# Nanobody replacements against a Streptomyces DUF6415 protein

The target is a DUF6415 family natural product biosynthesis protein from Streptomyces.

Target sequence: MAATRGDLDTVAELVKRALVPYNRKPDEVDIEVLVERLLDCGILLLTEVVDLDGAAAPLADWHELTSAGPGDGPLARWNYARGLARTLRRMLQLMPAAASR

Starting nanobody, numbered sequentially along the chain: EVQLVESGGGLVQPGGSLRLSCAASGFTSLILYMGWFRQAPGQEREFVALIRLTGGGTDYEDSAKGRFTISRDNAKNTVYLQMNSLKPEDTGVYFCAAARLLGYKESGYLYWGQGTQVTVSS

This is the structural model for those sequences.
Amino acid sequence: MAATRGDLDTVAELVKRALVPYNRKPDEVDIEVLVERLLDCGILLLTEVVDLDGAAAPLADWHELTSAGPGDGPLARWNYARGLARTLRRMLQLMPAAASR
Amino acid sequence: EVQLVESGGGLVQPGGSLRLSCAASGFTSLILYMGWFRQAPGQEREFVALIRLTGGGTDYEDSAKGRFTISRDNAKNTVYLQMNSLKPEDTGVYFCAAARLLGYKESGYLYWGQGTQVTVSS
């Protein structure tokens, strides 16, 4: 089933949350939840972008990030969330519906 | 397509227990969350509990914490809501729902069952 407008809005919101300036970094519990939510967004978006031009690079980066996982500690997890978010943003930019926002 | 069928509702005295079941079929790999909502007469459907279908993470609305447990039978695509220490304010129609992404609002859920009535009354 293709991603809905609501799904894409949710992805964009989570990306925004993960890319706030470092002085607005959430606490550890919120970071763990955010990482889990960003990973779920990836499951959805990978199926949407796999055949689009320009998708090879963000798909490879996503695989590399998720295979390595986060490092230890809350700052490493925050940087992981931000990496996932930047990669999801690149995928969103390839999609016609997301681009028109 | 995706179908959700609730069962297990009924009439129970305050302090009693009920176990709701939600049998799911037709899921794709993109459905990642299931949850329970309840609706009292004249009110909107309100979040009760959710479970992430991979990894089993759960969350609950405040009044359900410590009384309700959401769980899943990995083999059967069935989600349960064990409700203990039931109170009259728990009365309502309980709906099973499914979503792709985490959500605490009715609008975040794509598929819904028909609901099962829970009545907590002396």

All structures and binding effects described here are predicted by computation, not measured.

## Trial 1: Y33→H

The starting nanobody is the current lead. Its Y33, in CDR1, rests against the target's D40 and hydrogen-bonds to it. Is Y33→H an upgrade for binding?

Prediction: No, it's a downgrade. The variant has no reliable bound structure. Histidine may be too short to reach D40 as tyrosine's hydroxyl does.

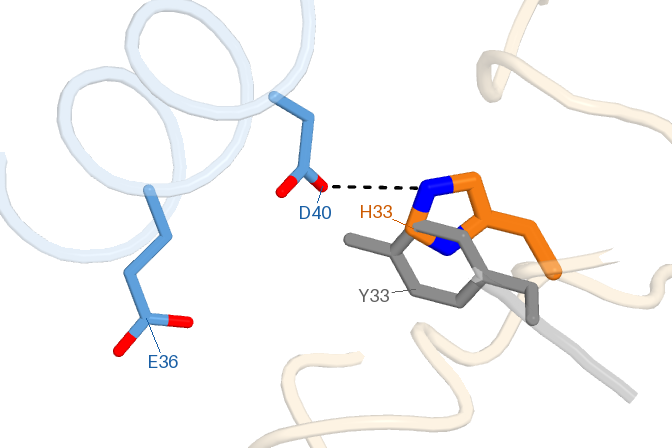
Y33→H near target E36 and D40, with the old side chain gray, the new one orange and target residues blue. These views use one predicted model apiece and draw its polar contacts as dashes; the text counts only contacts that most of the models share.

## Trial 2: L32→V

Binder L32, in CDR1, lies against target D40 and I43. I need a binder at least as good as the current lead. Does L32→V clear that bar?

Prediction: No, it falls short. Its placement on the target is uncertain, but the shorter, branched valine plausibly fills leucine's space poorly.

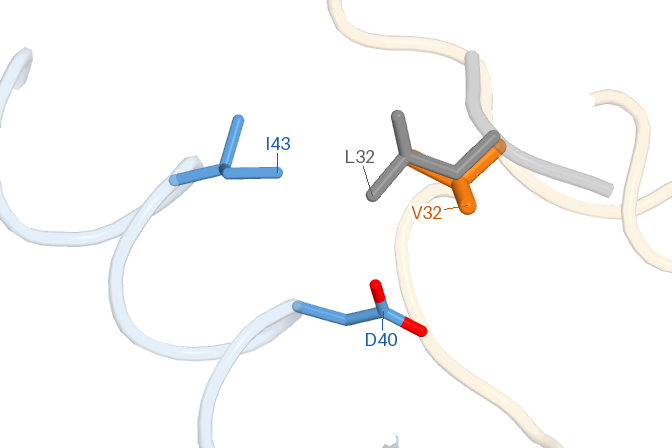
L32→V beside target D40 and I43.

## Trial 3: Y33→L

Suppose someone swaps in Y33→L, replacing the binder tyrosine that hydrogen-bonds to target D40. Would that be an upgrade for binding?

Prediction: No, a downgrade. No trustworthy complex emerges. Leucine's side chain cannot form hydrogen bonds, which again suggests a need for tyrosine's hydroxyl and reach.

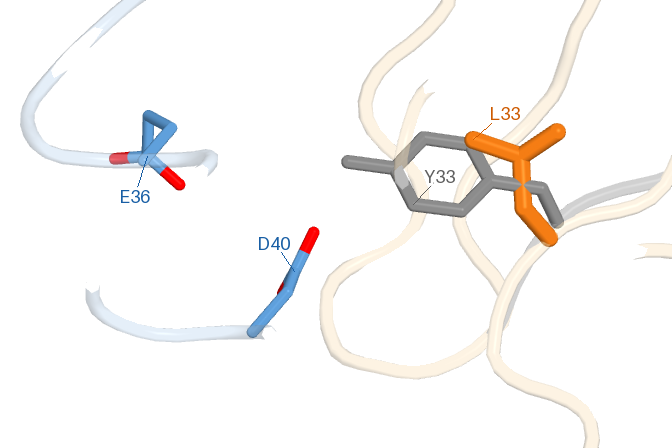
Y33→L near target E36 and D40.

## Trial 4: G57→R

Binder G57, in CDR2, has no lasting contact with the target. Is G57→R an upgrade over the current lead?

Prediction: Yes, it's a large upgrade, and this variant becomes the current lead. R57 lies against target E36 and forms a salt bridge with it. The long, positive side chain probably helps by reaching an acidic helix surface that glycine cannot.

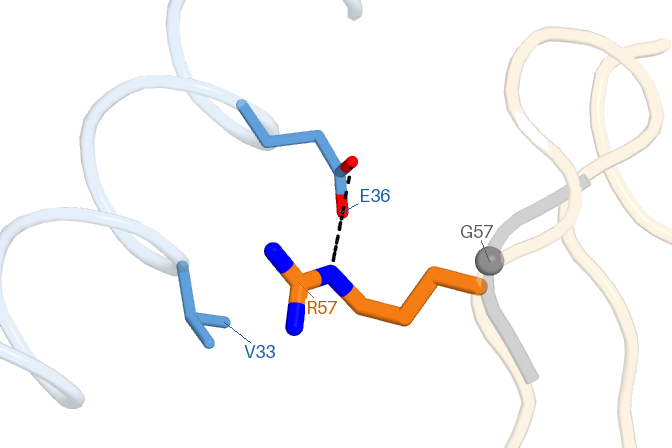
G57→R beside target V33 and E36.

## Trial 5: L30→S

In the current lead, which now carries R57, the CDR1 residue L30 touches target M1 and I43. Does L30→S give a binder at least as good?

Prediction: Yes, it roughly matches it, though the replacement is not kept. S30 makes no consistent contact, while binder R100 gains a hydrogen bond to the backbone of target M1. Leucine's packing here seems dispensable.

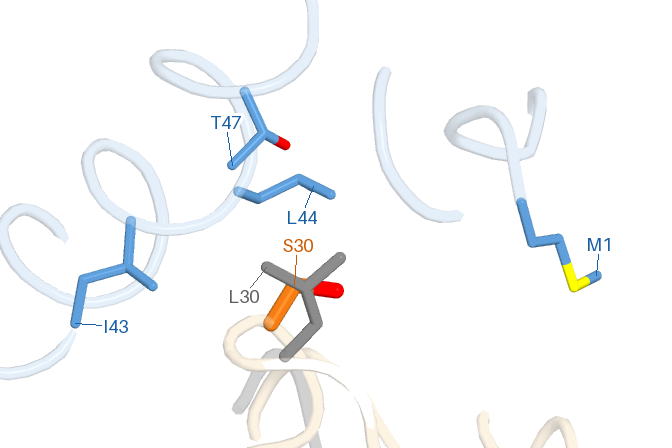
L30→S with target M1, I43, L44 and T47.

## Trial 6: L32→N

Suppose L32→N puts a polar amide where the binder's leucine meets target D40 and I43. Would that be an upgrade?

Prediction: No, a downgrade. N32 hydrogen-bonds to D40 but gives up leucine's packing, and binder R52 loses its salt bridge to target E36. The new bond apparently cannot repay those losses.

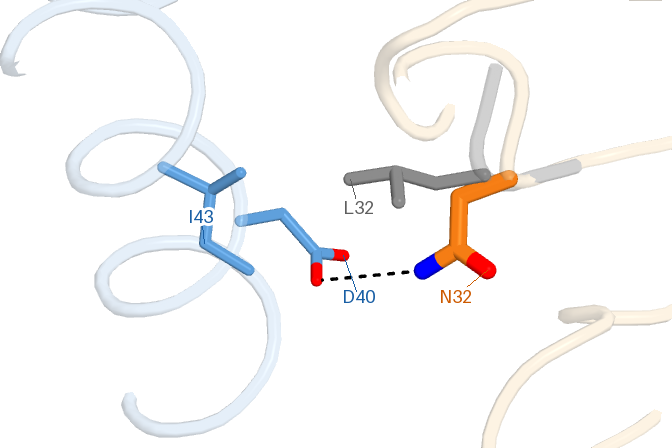
L32→N beside target D40 and I43.

## Trial 7: L32→F

L32→F sets an aromatic ring at the same CDR1 position, against target D40 and I43. Is it an upgrade over the current lead?

Prediction: No, it's a downgrade. F32 keeps both contacts and binder R57 reaches target V33, but binder L30 leaves I43 and binder R52 loses its salt bridge to target E36. The bulkier ring may nudge its neighbours out of place.

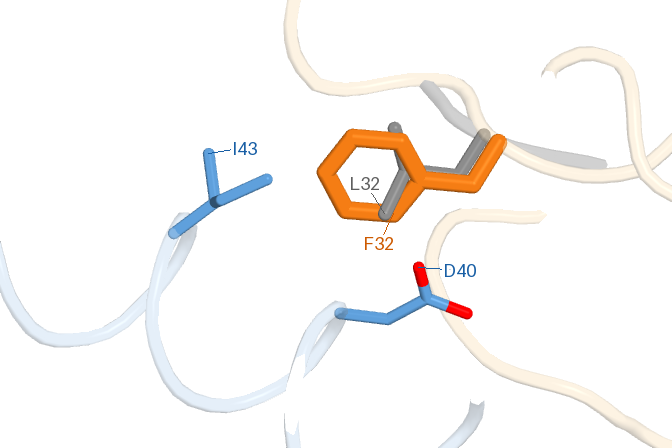
L32→F beside target D40 and I43.

## Trial 8: S29→G

Binder S29, in CDR1, only grazes target I43. I need binding at least as good as the current lead's. Does S29→G deliver that?

Prediction: No, it falls short. G29 has no stable contact, binder L30 picks up target L44, and binder L32 loses target I43. These shifts don't clearly explain the drop, though glycine may loosen the loop.

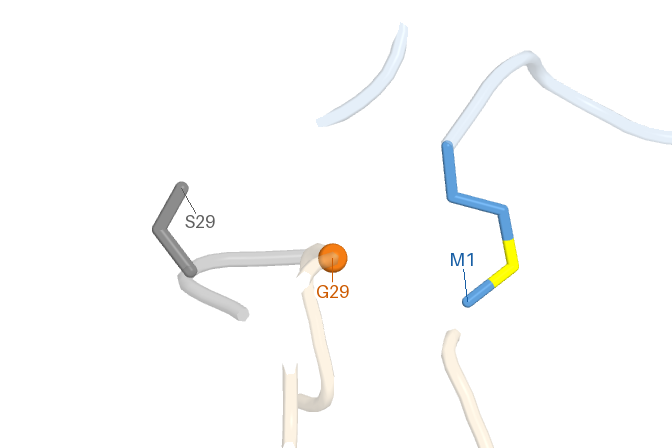
S29→G near target M1, with the old binder overlaid on the new pose.

## Trial 9: R100→V

Binder R100, in CDR3, rests on the target's M1, hydrogen-bonds to its A2 backbone and forms a salt bridge with its D7. Suppose someone swaps in R100→V. Would that be an upgrade?

Prediction: No, a large downgrade. The variant cannot be placed reliably on the target. Short, uncharged valine offers neither of arginine's polar interactions, so the binder likely loses an anchor at the target's N-terminus.

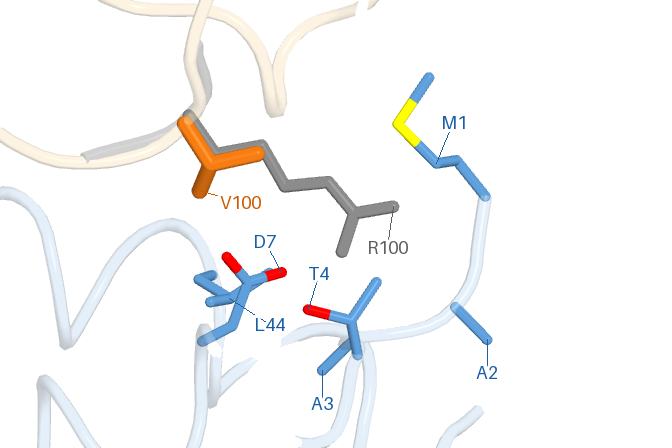
R100→V overlaid on the earlier design's pose, with target M1, A2, A3, T4, D7 and L44.

## Trial 10: I31→V

Binder I31, in CDR1, just brushes target M1. Is I31→V an upgrade for binding?

Prediction: No, it's a sideways move, and I31 stays. V31 has no persistent target contact, and losing so faint a touch probably costs little.

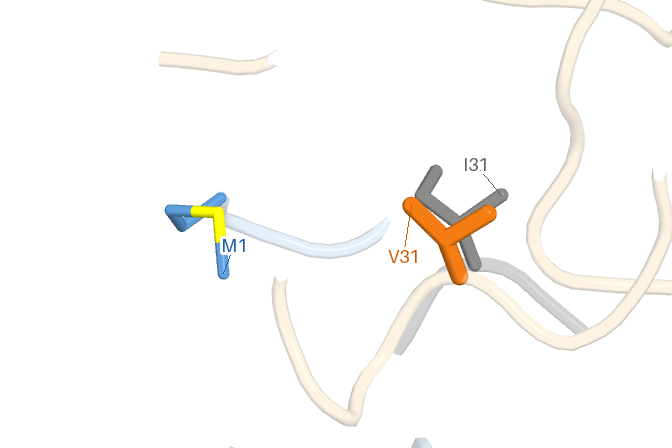
I31→V near target M1.

## Trial 11: L30→N

L30→N replaces the binder leucine lying on target M1 and I43 with a polar residue. If the current lead sets the bar, does this variant meet it?

Prediction: Yes, it about matches it, without displacing it. N30 only skims target M1, I43 and L44. As with serine, the result suggests that this position adds little.

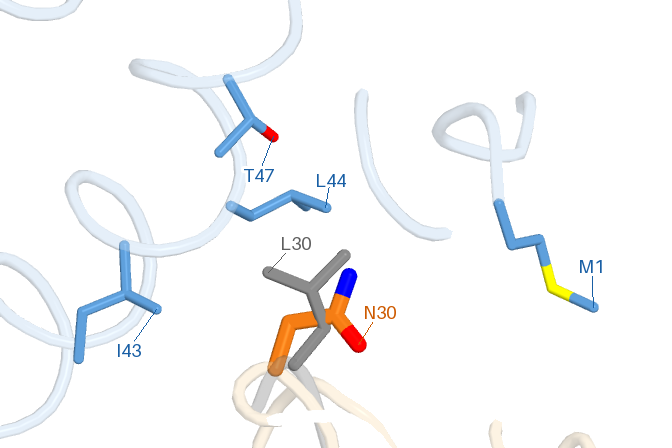
L30→N with target M1, I43, L44 and T47.

## Trial 12: Y33→H

Binder Y33 still touches and hydrogen-bonds to target D40. Suppose someone makes Y33→H with R57 now present. Would that be an upgrade?

Prediction: No, a downgrade. H33 scarcely reaches D40, and binder R52 loses its salt bridge to target E36. Binder L102 gains a backbone hydrogen bond to target R37, but this seems not to make up for tyrosine's hold on D40.

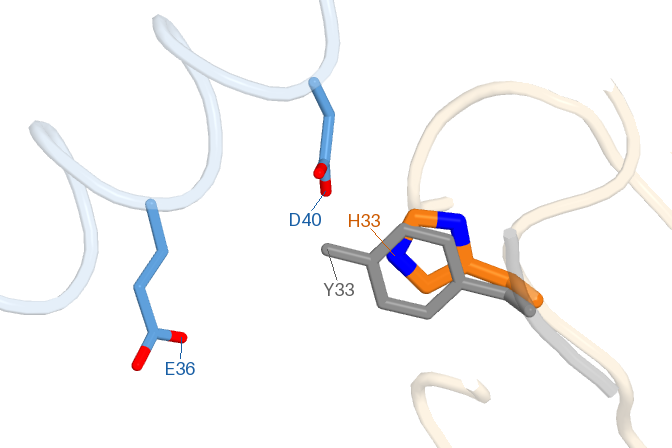
Y33→H near target E36 and D40.

## Trial 13: R57→Y

Binder R57 sits against target E36 and pairs with its charge. Is R57→Y an upgrade over the current lead?

Prediction: No, it's a downgrade. Y57 makes only glancing contact with target V33, and binder R52 loses both its packing and its salt bridge with E36. A neutral ring apparently cannot stand in for the positive charge.

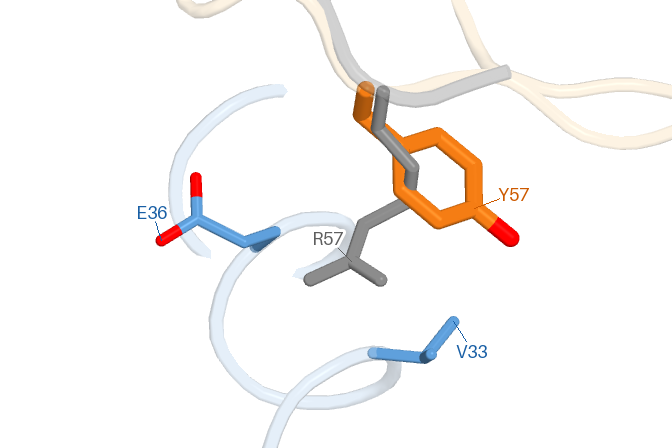
R57→Y beside target V33 and E36.

## Trial 14: L32→P

L32→P puts proline into CDR1, where leucine contacts target D40 and I43. I need a binder no worse than the current lead. Does this one qualify?

Prediction: No, it falls short. P32 retains only a faint touch on D40, although binder R100 gains a hydrogen bond to the backbone of target M1. Proline likely covers too little surface and may also constrain the loop.

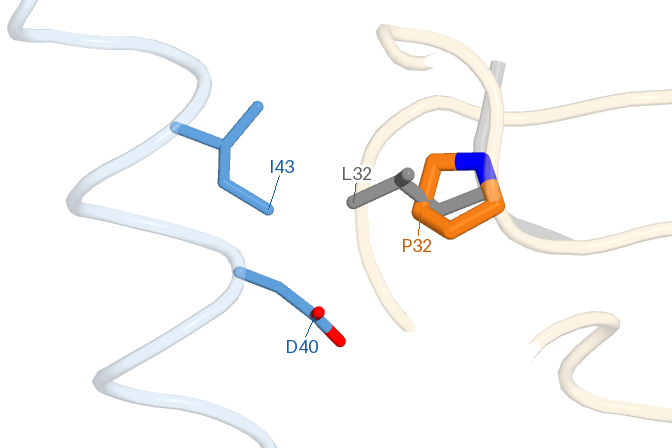
L32→P beside target D40 and I43.

## Trial 15: R57→P

Suppose someone swaps in R57→P at the CDR2 position that forms a salt bridge with target E36. Would that be an upgrade?

Prediction: No, a large downgrade. No dependable binding arrangement appears. Proline removes the charge, and its rigid backbone may also distort CDR2, which could explain why it fares worse than tyrosine.

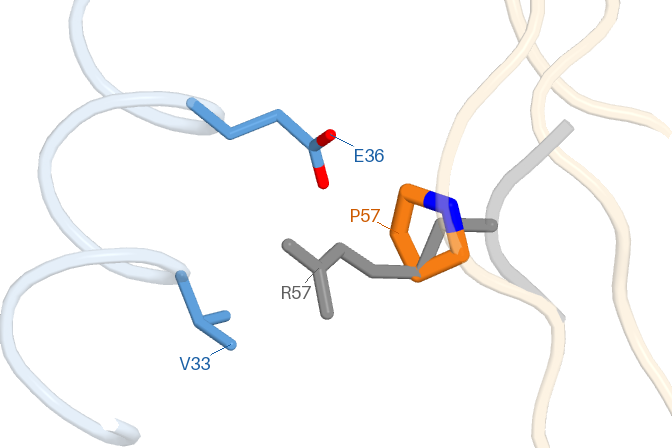
R57→P overlaid on the earlier design's pose, with target V33 and E36.

## Trial 16: S107→T

Binder S107, in CDR3, makes no regular contact with the target. Is S107→T an upgrade for binding?

Prediction: No, it's a sideways move, and S107 stays. T107 also remains off the interface, so its extra methyl group presumably has nothing on the target to engage.

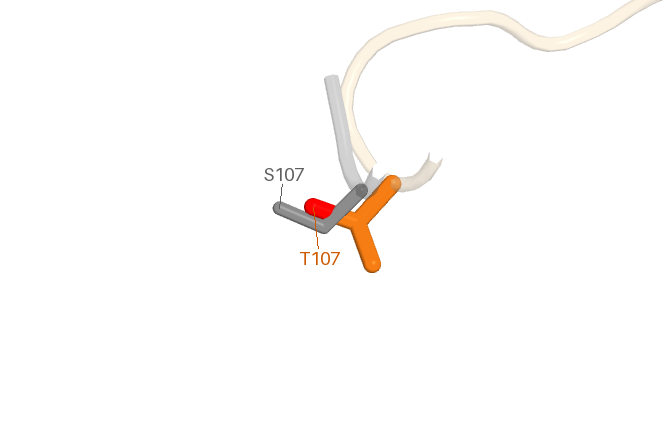
S107→T, with no target residue close enough to draw.

## Trial 17: L102→F

Binder L102, in CDR3, leans on target R37. I need a binder at least as good as the current lead. Does L102→F clear that bar?

Prediction: Yes, and surpasses it, becoming the current lead. F102 still contacts R37, while binder R57 gains target V33 and binder L32 loses target I43. A flat aromatic ring may suit arginine better, perhaps through a cation–π interaction.

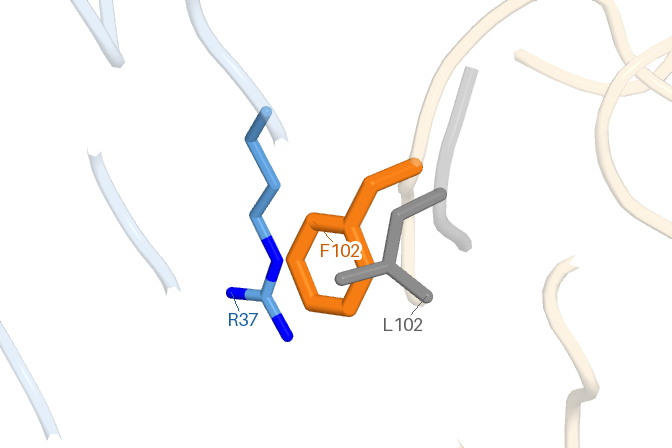
L102→F beside target R37.

## The overall best: G57→R + L102→F

This design is predicted to bind far better than the start, with moderate confidence in its modelled interface.

Final sequence: EVQLVESGGGLVQPGGSLRLSCAASGFTSLILYMGWFRQAPGQEREFVALIRLTGGRTDYEDSAKGRFTISRDNAKNTVYLQMNSLKPEDTGVYFCAAARLFGYKESGYLYWGQGTQVTVSS

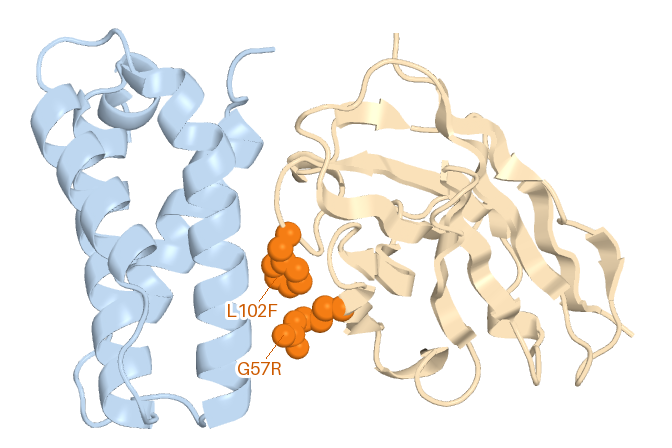
The final complex, with the target pale blue, the binder pale orange and the side chains from G57→R + L102→F as orange spheres.

## What does this target want from a binder?

The predictions favor arginines facing the target's acidic residues: binder R52 at E36 and D40, R57 at E36, and R100 at D7 and the N-terminal backbone. They also favor tyrosine at binder position 33 to hydrogen-bond to target D40, leucine at 32 to fit against it, and phenylalanine at 102 against target R37. Binder L101 nestles among target D7, T10, D40, C41 and L44, although no trial replaces it or R52.

Binder positions 30, 31 and 107 tolerate the replacements tried, with no predicted gain. The predictions argue against removing the charge at 57 or 100, shortening Y33, changing the size or polarity of L32, and putting glycine at 29 or proline at 32 or 57.